# Exploring a minibinder against shikimate kinase

Our target is bacterial shikimate kinase, an enzyme in the pathway that makes aromatic amino acids. The site is a surface of helices and loops where hydrophobic side chains lie among charged ones, and our binder is a helical protein of 68 residues. Every structure and every verdict on binding here comes from computation, with nothing measured.

Target: MKNIVLTGFMGTGKTTVGKKVATTLHFNFIDTDKLVEKMAGMSVAEIFEKHGEEYFRKLEKAAVIKASRLKNHVIATGGGVVLNPSNIVQLRKNGVIILLKARPEVILRNISKTKDRPLLAVEDPEKRIRELLEEREPFYRFADYTIDVSDKTIEEVAEEVIRAYIKLKGR

Starting binder: MRRKLSKIEYLLLFEEMFLFKRELKRKGFRRIERKYRAFRRFLKENGATGFLRELERAFRAYLRRRRQ

The binder's first helix makes most of the starting contacts, running from the target's Val44 and Phe48, past Met10, to Leu132 and Glu135. Its third helix sits by the target's Glu49. Each round mutates the reference, meaning the best design so far, and is compared with it.

## Round 1: Asp15, Met19, Glu21

We begin with aspartate in place of Glu15, methionine in place of Leu19 and glutamate in place of Lys21. Predicted binding is weaker, and no reliable pose emerges. The binder's Lys21 pairs with the target's Glu53, so reversing its charge may bring repulsion, though any of the three could be responsible.

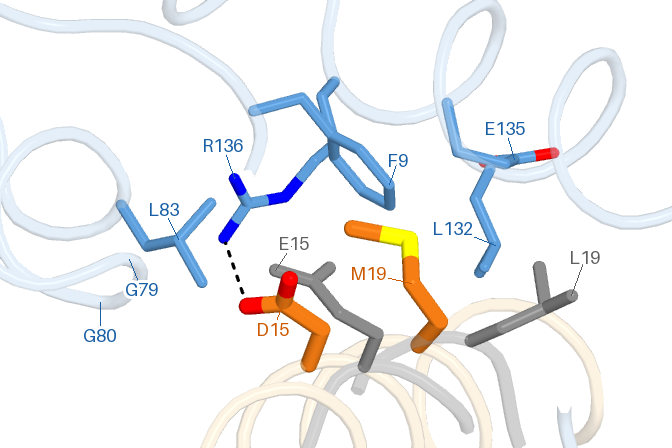
Asp15 and Met19 near the target's Phe9, Leu132 and Arg136, with old side chains gray, new ones orange and target residues blue. Each close-up shows one of several predicted models, with close polar atoms joined by dashes; some don't hold up in repeat predictions, and the text doesn't count them.

## Round 2: Arg9, Phe16, Leu53

Next come arginine in place of Glu9, phenylalanine in place of Glu16 and leucine in place of Arg53. This variant is predicted to bind worse. Its placement is uncertain, but Phe16 cannot keep the salt bridge to the target's Arg128, nor can Leu53's side chain hydrogen-bond to the target's Glu49 backbone.

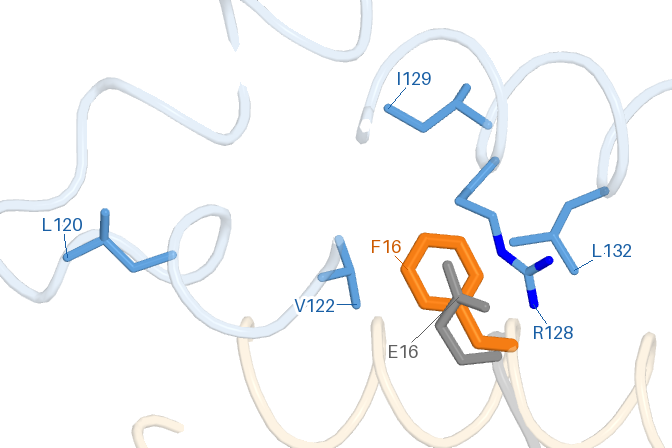
Phe16 beside the target's Leu120 and Arg128.

## Round 3: Met13, Val19, Tyr21

With methionine in place of Leu13, valine in place of Leu19 and tyrosine in place of Lys21, the modelled interaction gets weaker. We have no dependable pose. Valine may be too short to reach the target's Leu132, and tyrosine lacks the charge that pairs with its Glu53.

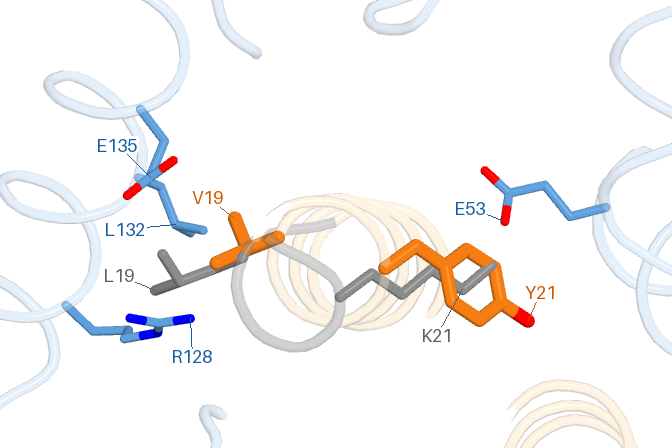
Val19 and Tyr21 with the target's Glu53, Leu132 and Glu135.

## Round 4: Ala16, Glu22, Asp54

Now take alanine in place of Glu16, glutamate in place of Arg22 and aspartate in place of Glu54. Together they are predicted to weaken binding, leaving the pose unresolved. The set removes the charges behind two salt bridges, to the target's Arg128 and Glu135, a plausible cost.

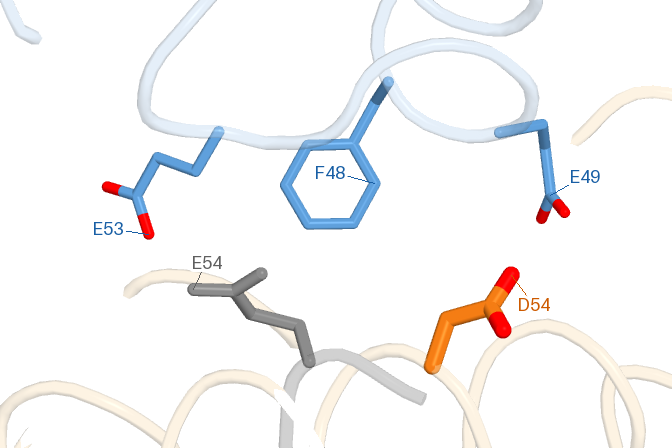
Asp54, overlaid on the earlier pose, near the target's Phe48 and Glu53.

## Round 5: Phe9, Leu48, Met51

Here we have phenylalanine in place of Glu9, leucine in place of Ala48 and methionine in place of Phe51. Predicted binding is weaker, without a trustworthy pose. The first two positions only graze the target, whereas Phe51 rests on the target's Phe48, an aromatic pairing that may be missed.

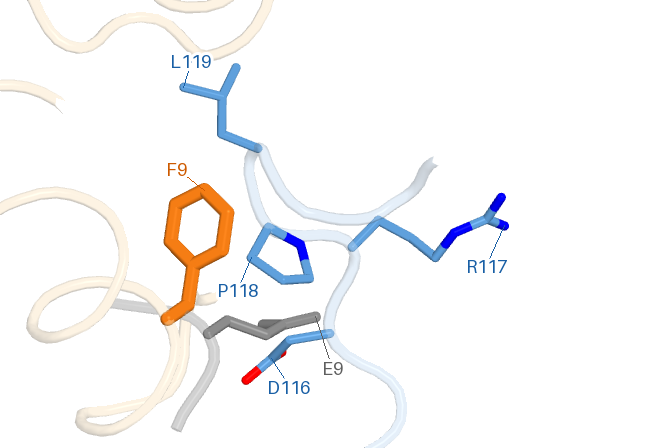
Phe9 by the target's Asp116, Arg117 and Pro118.

## Round 6: Ile13, Trp18

Isoleucine in place of Leu13 and tryptophan in place of Phe18 are predicted to strengthen binding. Both enter the reference.

Position 13 lets go of the target's Leu120. Trp18 keeps the old ring's contacts with the target's Leu83, Glu135 and Phe139 and adds Arg136, while the binder's Glu23 gains a salt bridge to Arg128. The broader ring probably covers this patch better, though neither mutation is tested alone.

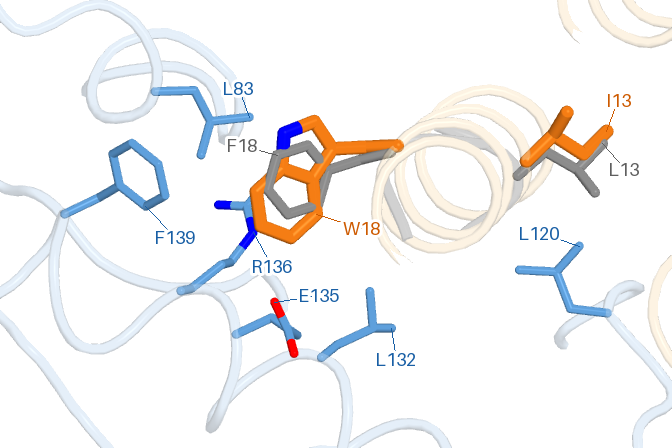
Trp18 and Ile13 with the target's Leu83, Leu120, Arg136 and Phe139.

## Round 7: Leu51

With only leucine in place of Phe51, the design is predicted to bind worse. No pose is convincing. In this reference, leucine apparently cannot stand in for the ring against the target's Phe48.

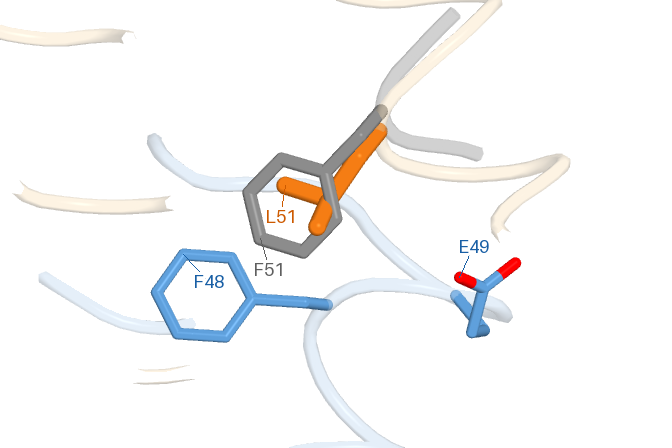
Leu51 near the target's Phe48 and Glu49.

## Round 8: Gly6, Phe19, Asp39

We try glycine in place of Ser6, phenylalanine in place of Leu19 and aspartate in place of Phe39. The modelled interaction gets much weaker, with no settled pose. Ser6 hydrogen-bonds to the target's Asp116, and Leu19 fits against its Arg128, Glu131, Leu132 and Glu135, where a ring may crowd. Phe39 has no lasting target contact, so a charge there might instead disturb the binder's fold.

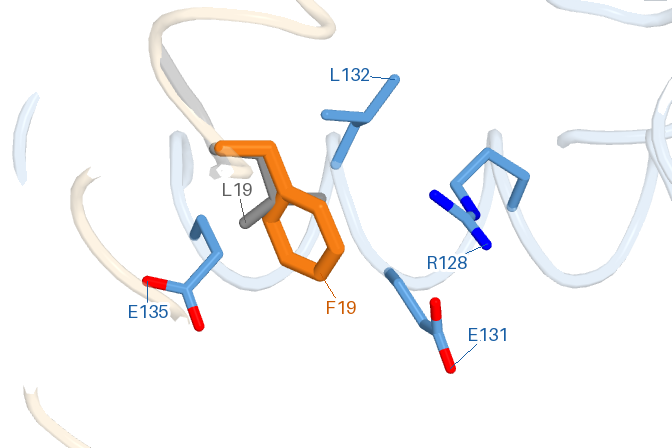
Phe19 among the target's Arg128, Glu131, Leu132 and Glu135.

## Round 9: Lys15, Gln16, Tyr22

Consider lysine in place of Glu15, glutamine in place of Glu16 and tyrosine in place of Arg22. Predicted binding is far weaker, and the binder cannot be placed reliably. The original residues form salt bridges with the target's Arg136, Arg128 and Glu135, respectively. None of the replacements can, and Lys15 may repel Arg136.

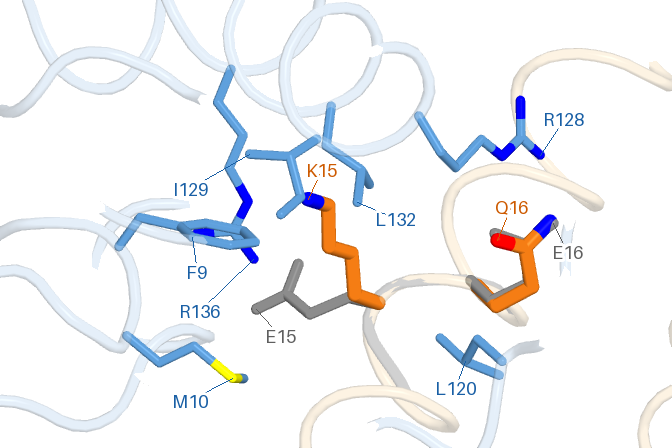
Lys15 and Gln16, overlaid on the earlier pose, near the target's Arg128 and Arg136.

## Round 10: Asn16

Asparagine in place of Glu16 is predicted to strengthen binding, and we carry it forward. The salt bridge to the target's Arg128 becomes a hydrogen bond, and Asn16 also nestles against its Leu120. A short, neutral amide may suit this partly hydrophobic spot, especially with the binder's Glu23 already offering Arg128 a charge.

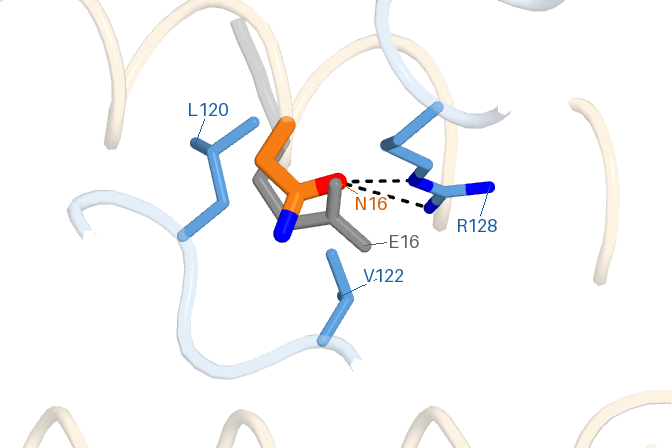
Asn16 beside the target's Leu120 and Arg128.

## Round 11: Phe11, Asp15, Lys54

With phenylalanine in place of Leu11, aspartate in place of Glu15 and lysine in place of Glu54, the design is predicted to bind much worse. Leu11 only brushes the target, Glu15 pairs with the target's Arg136, and Glu54 hydrogen-bonds to its Glu53 backbone despite their like charges. Lacking a credible new pose, we cannot tell which change matters.

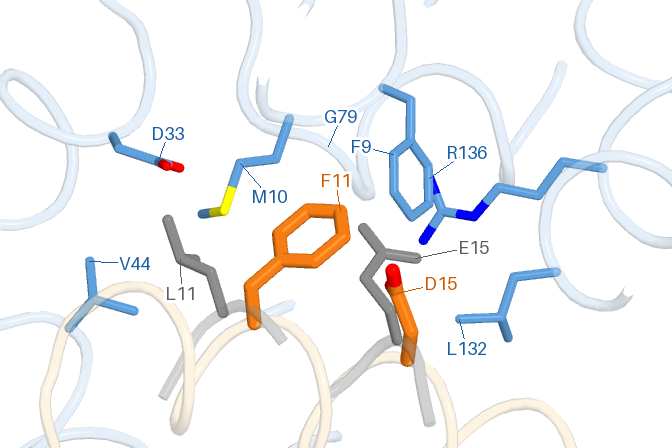
Phe11 and Asp15 with the target's Phe9, Val44 and Arg136.

## Round 12: Val7, Lys15, Met54

Next are valine in place of Lys7, lysine in place of Glu15 and methionine in place of Glu54. The modelled interaction gets far weaker, and the pose is uncertain. Valine removes a like charge near the target's Lys34, but Lys15 again puts a positive charge where its Arg136 has an acidic partner, our likeliest suspect.

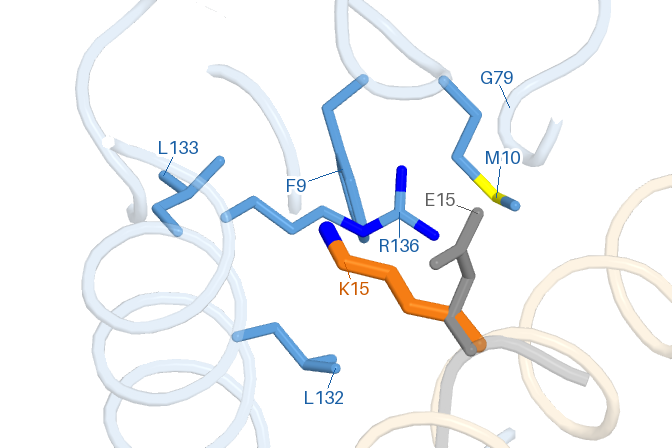
Lys15, overlaid on the earlier pose, near the target's Phe9 and Arg136.

## Round 13: Arg7, Phe12, Gln21

Arginine in place of Lys7, phenylalanine in place of Leu12 and glutamine in place of Lys21 are predicted to weaken binding greatly. Arg7 gains salt bridges to the target's Asp31 and Asp33, yet stays near its Lys34. Phe12 loses leucine's contact with the target's Ile111, and Gln21 gives up the bridge to Glu53. New salt bridges need not improve the whole.

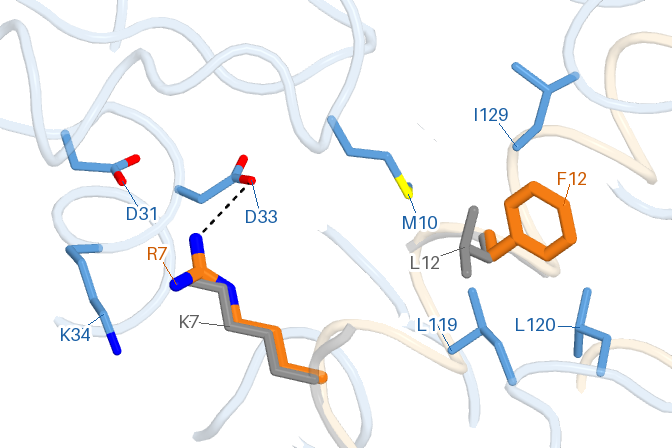
Phe12 and Arg7 with the target's Met10, Asp31, Asp33 and Leu120.

## Round 14: Tyr20, Leu42

With tyrosine in place of Phe20 and leucine in place of Phe42, predicted binding is much weaker. The original rings lie against the target's Arg128 and Ala121, respectively. An added hydroxyl or a lost ring could upset that packing, but we have no firm pose to check.

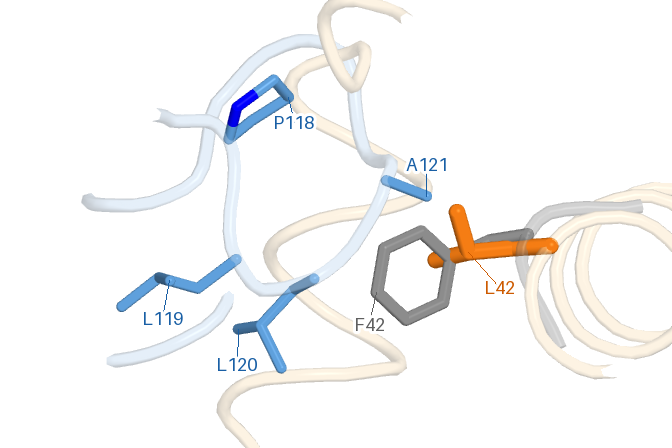
Leu42, overlaid on the earlier pose, near the target's Leu120 and Ala121.

## Round 15: Leu23

Leucine in place of Glu23 is predicted to weaken binding. The acid pairs with the target's Arg128, while leucine finds no stable contact. Losing that bridge seems to outweigh escaping the like charge of the target's Glu131.

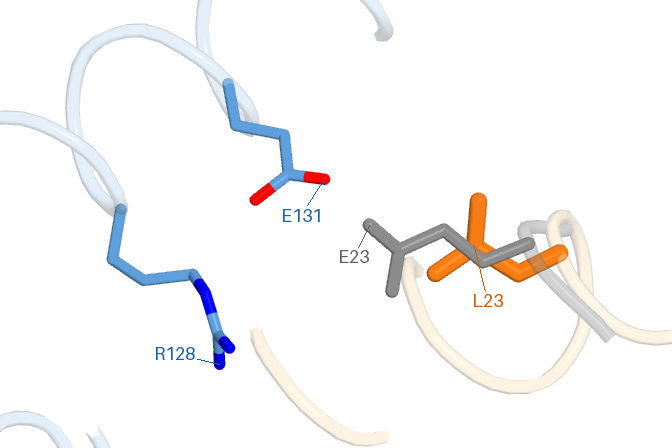
Leu23 near the target's Arg128 and Glu131.

## Round 16: Phe11

Now we isolate phenylalanine in place of Leu11, and the modelled interaction gets weaker. Leucine skims the target's Met10, Asp33 and Val44, whereas the ring presses against the last two. These contacts do not explain the decline.

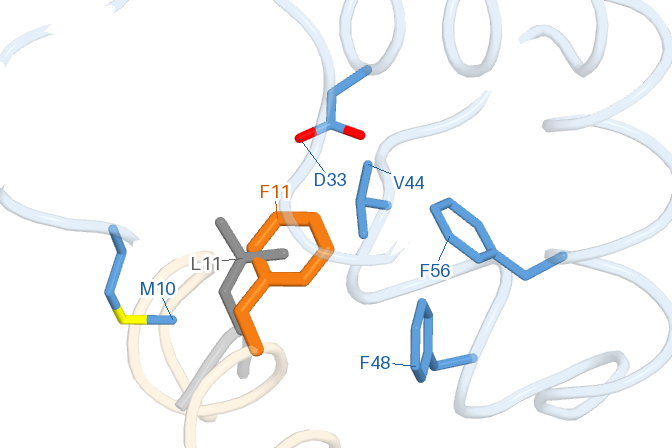
Phe11 with the target's Asp33, Val44, Phe48 and Phe56.

## Round 17: Phe11, Phe50, Glu51

We combine phenylalanine in place of Leu11, phenylalanine in place of Gly50 and glutamate in place of Phe51. This design is predicted to bind better and becomes the reference.

Phe11 now reaches the target's Phe48 and Phe56 as well as Asp33 and Val44. Position 50 trades a backbone hydrogen bond to the target's Glu49 for packing along its Lys50, His51 and Gly52. Glu51 scarcely meets the target's Phe48, and the binder's Lys21 loses its salt bridge. Perhaps removing the ring at 51 lets Phe11 settle in, but we can credit only the combination.

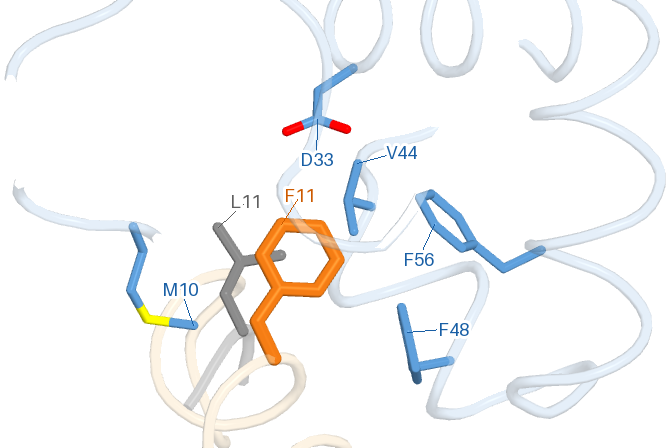
Phe11 among the target's Asp33, Val44, Phe48 and Phe56.

## Round 18: Asp9, Ala14, Asp15

With aspartate in place of Glu9, alanine in place of Phe14 and aspartate in place of Glu15, predicted binding is stronger. We keep all three.

Asp15 preserves the packing on the target's Phe9 and Leu132 and the bridge to Arg136, so its earlier appearances do not rule it out. Asp9 loses a bridge to the target's Arg117 and sits near the like-charged Asp116. Ala14 gives up packing on the target's Glu53, Arg57 and Leu83. The contacts leave this gain unexplained.

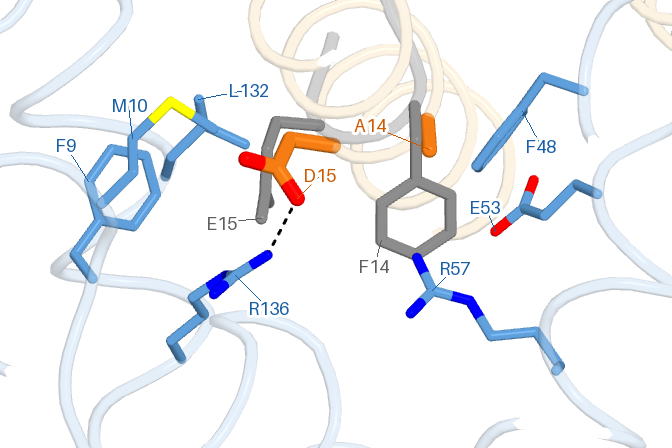
Asp15 and Ala14 with the target's Phe9, Glu53, Arg57 and Arg136.

## The resulting design

The best design overall combines rounds 6, 10, 17 and 18. It is predicted to bind far better than the start, with a confidently modelled interface.

Final binder: MRRKLSKIDYFLIADNMWLFKRELKRKGFRRIERKYRAFRRFLKENGATFELRELERAFRAYLRRRRQ

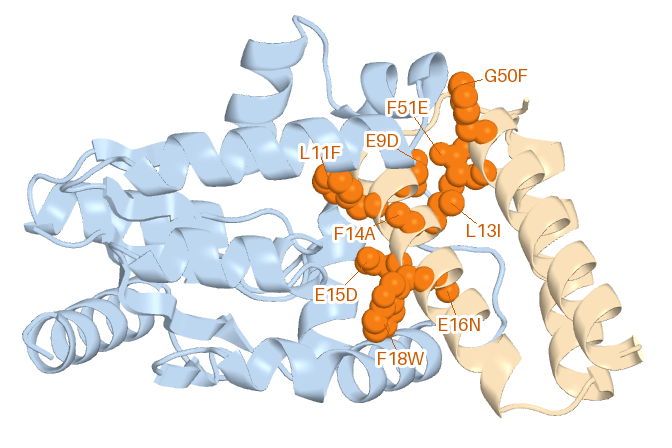
The final complex, with the target pale blue, the binder pale orange and changed side chains as orange spheres.

## What this target wants

The predictions favor a first helix that alternates hydrophobic packing with polar pairing. On the binder, that means aromatics at 10 and 11 around the target's Phe48, leucine at 12 against Met10 and Ile111, tryptophan at 18 against Leu83 and Phe139, and leucine at 19 against Leu132. Phe11 is favored only alongside Phe50 and Glu51, and the binder's Phe42 and Phe50 extend the packing from the other helices.

For polar partners, they favor an acid at 15 for the target's Arg136, asparagine at 16 for Arg128, and arginines at 22 and 26 for Glu135.

They argue against leucine at 23 or 51 and, less firmly because those mutations come in groups, against lysine at 15 or replacing Leu19 or Arg22. Above all, judge a side chain with its neighbors, since the same mutation can accompany either weaker or stronger predicted binding.